# A nanobody against an acidic ferredoxin surface

How can a binder grip a surface that mixes negative charges, tyrosine rings and exposed loop backbone? Covering such groups strips away their water, so the binder has to supply replacement partners at suitable distances. That is the problem posed by this site on the ferredoxin subunit of a nitrite reductase or ring-hydroxylating dioxygenase.

Target sequence: METEPRIATLERVPAESTFLFRVRNGDDEVREAILVRAGEDVACWLNYCQHFTHIKLDKGSGAAMRNGELVCENHGAYFEADSGICTYGPCEGATLPELEVTVDDGDVYLTDDAYEFVDTGPIEDDGDLTSTSNVEF

Starting nanobody: QVQLQESGGGLVQAGGSLRLSCAASGIIFGNTVMAWYRQTPGKQRERIAIITPGGYTHYVDSVKGRFTISRDDAKNTMYLQMNSLIPEDTAVYYCNLRVYEDGERDEFWGRGTQVTVSS

Modelled complex:
Amino acid sequence: METEPRIATLERVPAESTFLFRVRNGDDEVREAILVRAGEDVACWLNYCQHFTHIKLDKGSGAAMRNGELVCENHGAYFEADSGICTYGPCEGATLPELEVTVDDGDVYLTDDAYEFVDTGPIEDDGDLTSTSNVEF
Amino acid sequence: QVQLQESGGGLVQAGGSLRLSCAASGIIFGNTVMAWYRQTPGKQRERIAIITPGGYTHYVDSVKGRFTISRDDAKNTMYLQMNSLIPEDTAVYYCNLRVYEDGERDEFWGRGTQVTVSS
């Protein structure tokens, strides 16, 4: 769709890790999100462990993955790449927050109306601090 | 060596109920995630229900509200209660066990049990 930004080519999404990018939510807050291969499909999750939500799954060089599950290395929570369900570890039963994406002709588009695409890569202190999420002093 | 034995399949009229069981041997429940899959001829095997070690459950939409997965760790047994069955539920049902150990995951499958729902 011409109004839906392309996040990345499918080739940039690693087979056994994650592709990190930034989005802006409805409160003008910049958040990190990850793309991950889920079989032949691609899934998209917010980049935060559900045990402690300030802990990032992908710390800038790809999230750890084992057997189709994302692993939070801080506390050993396992999240299924295709469903986002925590199957094992301290936040068992929790689900990663999903963003809707669509693969079209080898490109991955952000198609979730709750978010705007910002750019690829992690949040940088001086690059992304202009959002309204910094209203608390 | 882990062995999984399904039971409780068979022929049932539409609207009826069945309870499937999966007895496991050769394993101590604890770090185990258990699931039920089903397969219709000519289609891929589909996970329909999953239960975590702590008892959290998830279902695909097509069975949500009709099927209930449960586990009894003292008996090394997992169950699938299937209510309000429809002909589209006809399939071979497989139990599946995932064991997490030392950063690795082992996966085990039962032989399957046939469920046939007649109209």
């Amino acid at each position: 769709m011409e109004t839906e930004p392309r996040i990345a080519t499918l080739e940039r999404v690693p087979a056994e890790s994650t592709f990190l990018f930034r989005v802006r939510n409805g409160d003008d807050e910049v958040r990190e999100a990850i793309l991950v291969r889920a079989g032949e499909d691609v899934a998209c999750w917010l980049n935060y462990c559900q045990h402690f939500t300030h802990i990032k799954l992908d710390k800038g060089s790809g999230a750890a993955m084992r057997n189709g599950e994302l692993v939070c290395e801080n506390h050993g929570a396992y999240f299924e790449a295709d469903s986002g369900i925590c199957t094992y570890g301290p936040c068992e039963g929790a689900t990663l927050p999903e963003l809707e994406v669509t693969v079209d002709d080898g490109d991955v588009y952000l198609t979730d109306d709750a978010y705007e695409f910002v750019d690829t890569g992690p949040i940088e202190d001086d690059g992304d601090l202009t959002s309204t999420s910094n209203v608390e002093f | 060596q882990v062995q999984l034995q399904e039971s409780g399949g068979g022929l049932v009229q539409a609207g009826g109920s069945l309870r499937l069981s999966c007895a496991a041997s050769g394993i101590i429940f604890g770090n185990t995630v258990m699931a039920w899959y089903r397969q219709t001829p000519g289609k891929q095997r589909e996970r329909i229900a999953i239960i975590t070690p702590g008892g959290y459950t998830h279902y695909v939409d097509s069975v949500k509200g009709r099927f209930t997965i449960s586990r009894d760790d003292a008996k090394n047994t997992m169950y699938l209660q299937m209510n309000s069955l429809i002909p589209e539920d006809t399939a071979v049902y497989y139990c599946n066990l995932r064991v997490y150990e030392d950063g690795e995951r082992d996966e085990f499958w039962g032989r399957g049990t046939q469920v046939t729902v007649s109209s």

All complexes here are computer models, and every binding outcome is a prediction drawn from them. Residues are numbered sequentially along each chain, not by an antibody scheme. Mutations are always in the nanobody, and each candidate is built from and compared with the working design, the best so far.

## CDR2 and the target's Glu92 loop

What follows from Thr52 to Gly with Gly103 to Ser? The candidate is predicted to bind more weakly, and has no reliable modelled placement. Thr52 normally rests against target Thr87 and Glu92 and hydrogen-bonds to the latter. Glycine has no side chain for either job, a plausible cause, though CDR3 changes too.

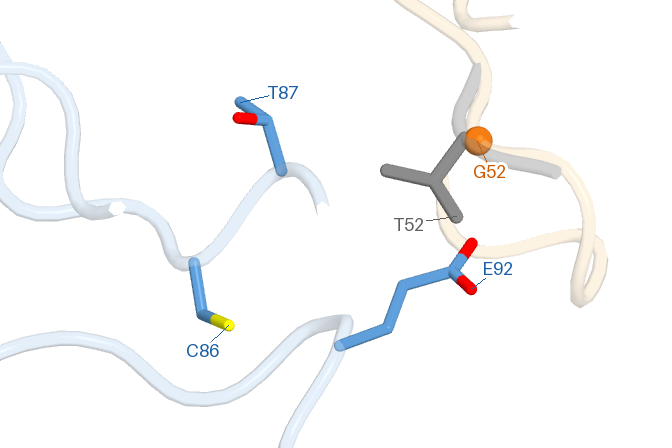
Thr52 to Gly near Cys86, Thr87 and Glu92, with the old side chain gray, the new orange and target residues blue. Dashes in these pictures mark polar contacts in a single prediction; the description keeps to bonds found in a majority of the models.

How do Pro53 to Thr and Asp106 to Phe fare? The modelled interaction gets stronger, and this becomes the working design. Thr53 only grazes target Tyr88 and Glu92, whereas proline lay against Glu92. Position 106 has no lasting contact either way. Nanobody Arg105 gains contacts with target Arg66 and Glu69, suggesting an indirect benefit.

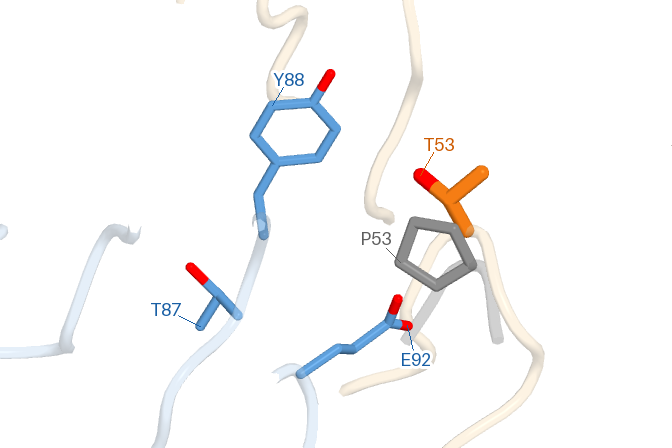
Pro53 to Thr beside target Thr87, Tyr88 and Glu92.

What about Gly54 to Arg with Arg98 to Lys? Predicted binding is far weaker. Arg54 keeps its backbone hydrogen bond to target Glu92 and adds packing, but Lys98 loses both salt bridges to target Glu69 and Glu80. Arginine's broad, forked tip probably spans two acids in a way lysine cannot.

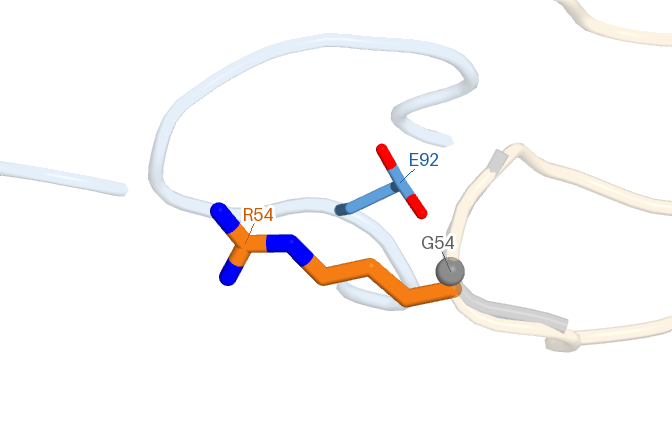
Gly54 to Arg beside target Glu92.

And Gly54 to Arg with Ile50 to Ser? The modelled interaction gets weaker. Arg54 behaves as before, while the small serine loses isoleucine's contact with target Thr87. Nanobody Asn31 also loses its hydrogen bond to target Tyr88, so either loss could matter.

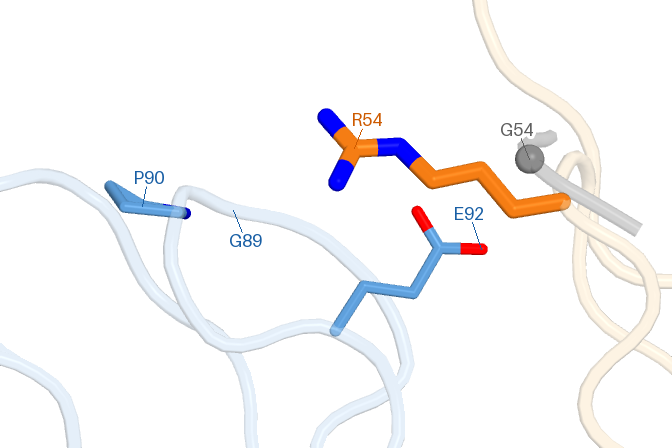
Gly54 to Arg near target Gly89, Pro90 and Glu92.

## CDR3 and the flanks of the site

What happens with Asn31 to Glu and Arg105 to Ser? This candidate is predicted to bind more tightly, and both mutations carry forward. Glu31 preserves the hydrogen bond and packing with target Tyr88. Ser105 gives up a salt bridge to target Glu69 but makes backbone and side-chain hydrogen bonds to Asn67, still touching Tyr78. A short polar residue may suit this spot, although neither mutation is tested alone.

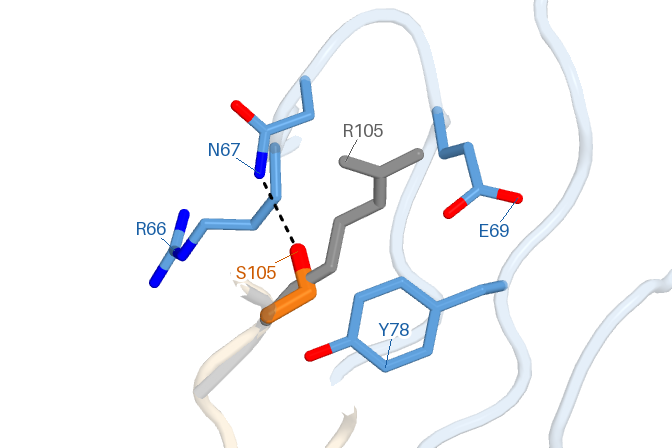
Arg105 to Ser among target Arg66, Asn67, Glu69 and Tyr78.

What do Ile50 to Lys and Gly55 to Arg do? Binding is predicted to be much weaker, with no dependable pose. Ile50 had packed against target Thr87, and Gly55 only brushed Glu92. Added positive charge is apparently not enough, even near acids.

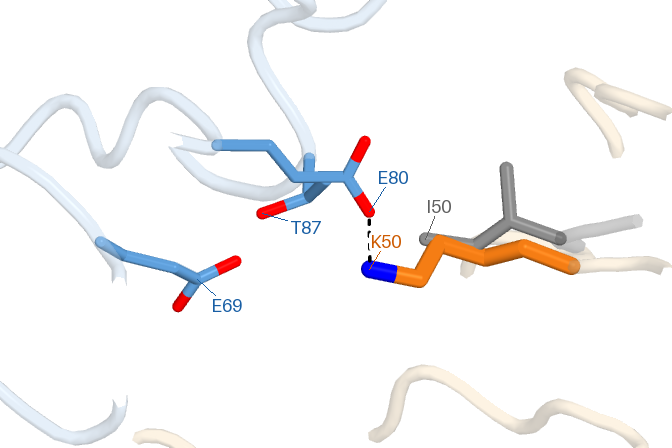
Ile50 to Lys near target Glu69, Glu80 and Thr87.

Where do His58 to Tyr and Phe106 to Glu lead? The modelled interaction gets far weaker. Tyr58 keeps the packing on target Ile85 and adds a hydrogen bond to the Gly93 backbone, while position 106 still only skims Asn67. Nanobody Gln44 loses contact with target Gly39 and Glu40, but the contacts hardly explain so large a drop.

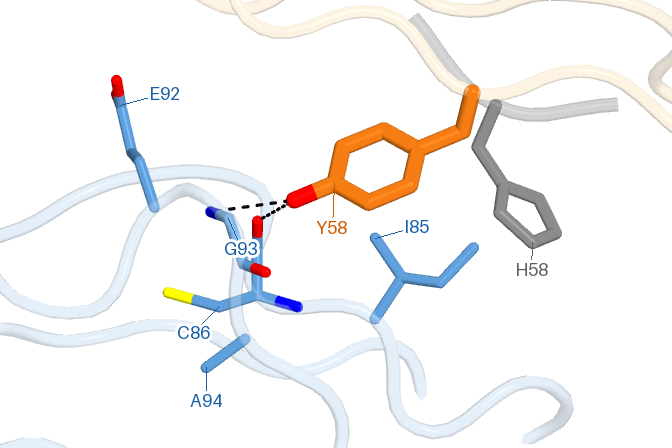
His58 to Tyr near target Ile85, Cys86, Glu92, Gly93 and Ala94.

How does the design respond to Tyr100 to Ser and Ser105 to Val? It is predicted to bind far more weakly, and its placement becomes uncertain. Tyr100 had hydrogen-bonded to target Glu69 and Thr87 while packing against Tyr78 and Tyr88. Serine is probably too short to replace it, and Val105 lacks the hydroxyl that engaged Asn67.

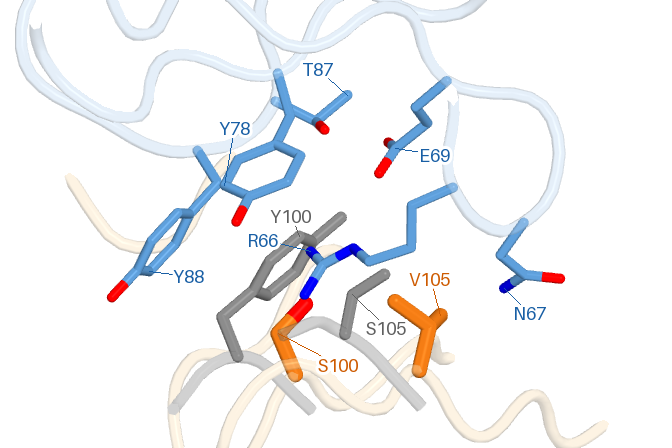
Tyr100 to Ser and Ser105 to Val amid target Arg66, Asn67, Glu69, Tyr78, Thr87 and Tyr88.

## Around the target's Thr87

What comes of Thr52 to Ser with Glu104 to Ser? Predicted binding weakens sharply, again without a trustworthy pose. Ser52 retains a hydroxyl but lacks threonine's methyl group for packing, and Ser104 cannot form the salt bridge to target Arg66. Either could be responsible.

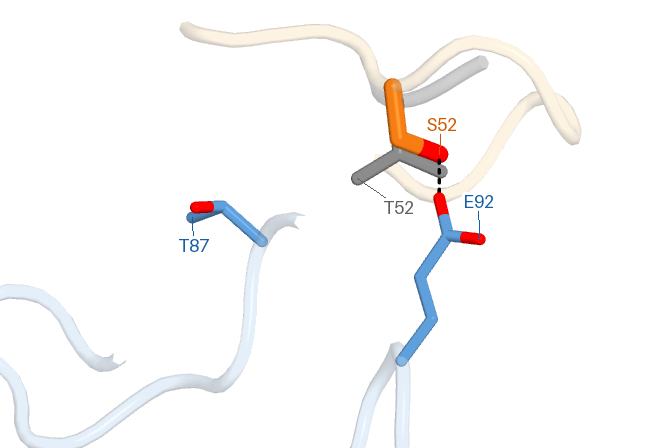
Thr52 to Ser beside target Thr87 and Glu92.

What about Val33 to Gln with Glu104 to Val? The modelled interaction gets much weaker. Gln33 trades packing on target Thr87 for glancing contacts, and Val104 abandons the Arg66 salt bridge. New hydrogen bonds from nanobody Arg98 and Gly103 apparently do not compensate.

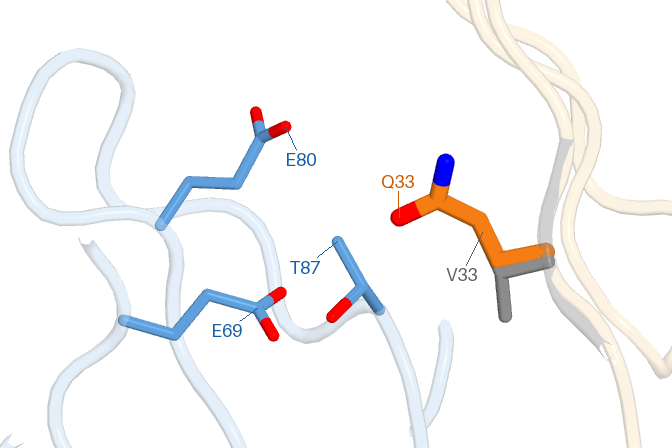
Val33 to Gln near target Glu69, Glu80 and Thr87.

How do Ile50 to Arg and Tyr56 to Phe compare? The candidate is predicted to bind more weakly. Arg50 still touches target Thr87 and gains a salt bridge to Glu80, while Phe56 adds Glu92 to its Gly93 contact. However, nanobody Glu31 loses its hydrogen bond to Tyr88 and Gln44 loses contacts, hinting that local gains disturb the wider fit.

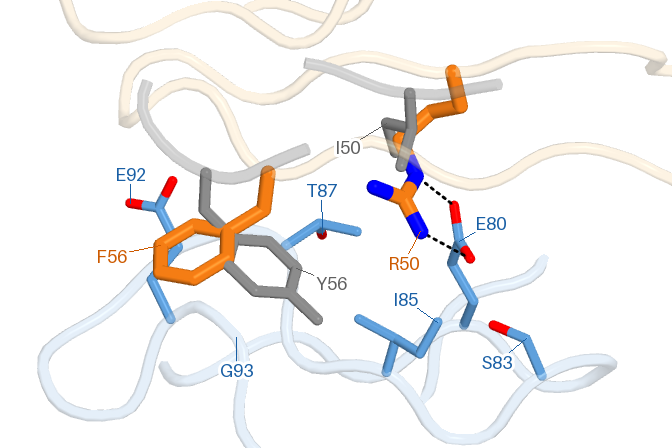
Ile50 to Arg and Tyr56 to Phe near target Glu80, Ser83, Ile85, Thr87, Glu92 and Gly93.

What results from Val33 to Thr with Gly54 to Arg? The modelled interaction gets stronger, making this the working design. Threonine, similar to valine in shape, replaces packing with a hydrogen bond to the target's Thr87 backbone. Arg54 again packs against Glu92, suggesting that its earlier setbacks came from the accompanying mutations. Nanobody Gln44 loses its contacts, so they seem dispensable.

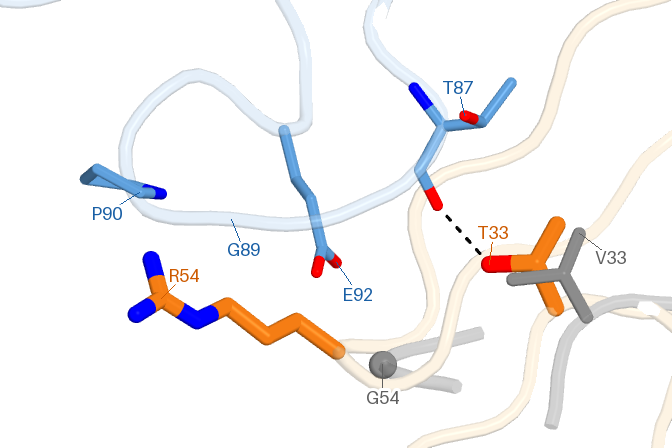
Gly54 to Arg and Val33 to Thr along target Thr87, Gly89, Pro90 and Glu92.

## Contacts near the target's Gly93 and Tyr78

What is the effect of Tyr56 to Gly and Gly103 to Pro? Predicted binding is weaker. Removing the ring at 56 ends its packing on target Glu92 and Gly93, a likely cost. At 103, the backbone hydrogen bond switches from target Tyr78 to Arg66.

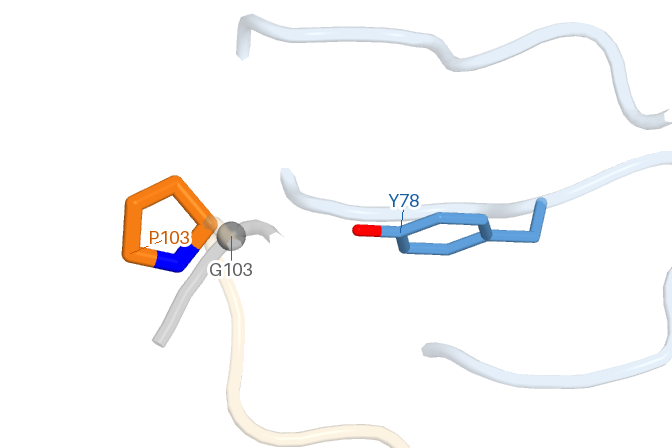
Gly103 to Pro beside target Tyr78.

And Thr52 to Ile with Tyr56 to His? The candidate is predicted to bind much more weakly. Ile52 keeps the packing but cannot hydrogen-bond to target Glu92, and His56 retains only Gly93. Nanobody Arg54 and Glu31 also lose hydrogen bonds, and Glu31 sits near the like-charged Glu92. That target acid seems to need polar partners.

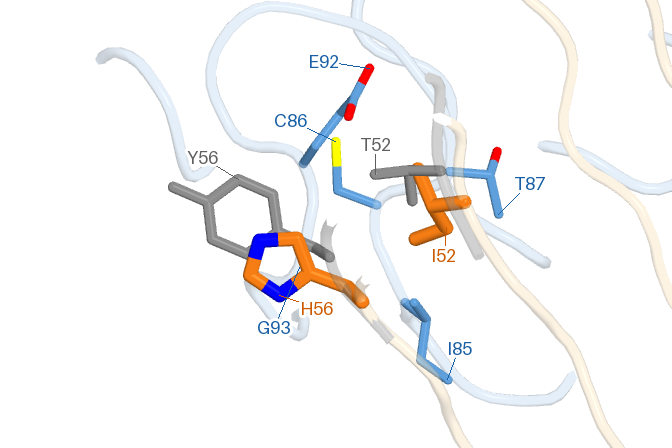
Thr52 to Ile and Tyr56 to His near target Ile85, Cys86, Thr87, Glu92 and Gly93.

What do Ser105 to Ala and Phe106 to Ile bring? The modelled interaction gets weaker. Ala105 still touches target Tyr78 but loses both hydrogen bonds to Asn67, the likelier cause, since Ile106 gives up only a faint contact there.

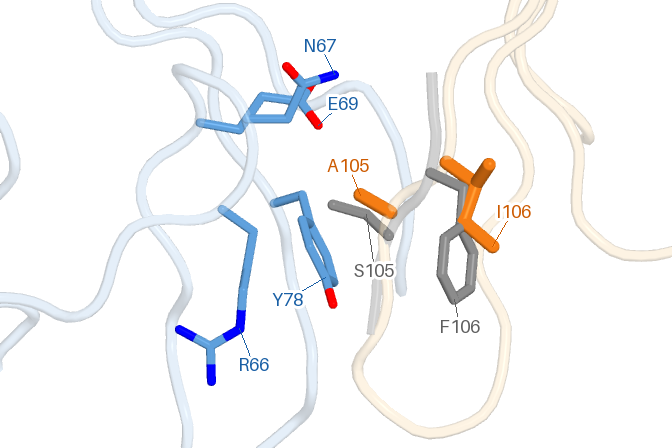
Ser105 to Ala and Phe106 to Ile near target Arg66, Asn67, Glu69 and Tyr78.

## The whole interface

The best design carries Asn31 to Glu, Val33 to Thr, Pro53 to Thr, Gly54 to Arg, Arg105 to Ser and Asp106 to Phe. It is predicted to bind far more tightly than the starting nanobody, with a confidently modelled interface.

Final nanobody: QVQLQESGGGLVQAGGSLRLSCAASGIIFGETTMAWYRQTPGKQRERIAIITTRGYTHYVDSVKGRFTISRDDAKNTMYLQMNSLIPEDTAVYYCNLRVYEDGESFEFWGRGTQVTVSS

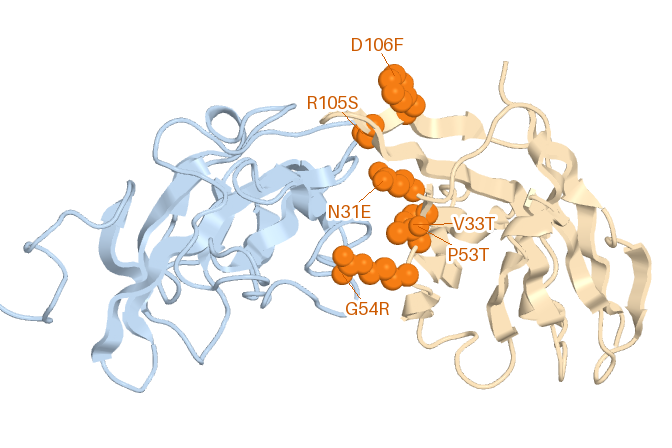
The final complex, with the target pale blue, the nanobody pale orange and side chains that differ from the start as orange spheres.

Although the mutations come in pairs, the predictions favor a consistent pattern. In CDR3, they favor Arg98 bridging target Glu69 and Glu80, Tyr100 combining ring packing with hydrogen bonds, acidic Glu104 opposite Arg66, and small, polar Ser105 beside Asn67. Along the target's Thr87 to Gly93 loop, they favor hydroxyl-bearing threonines at 33 and 52, a hydrogen-bonding residue at 31, and packing from Arg54 and Tyr56. Nanobody Arg47 adds a salt bridge to Glu80, and His58 covers Ile85.

The predictions argue against shrinking Tyr56 or Tyr100, replacing Thr52 or Arg98, removing the acid at 104 or the hydroxyl at 105, and making position 50 polar or charged.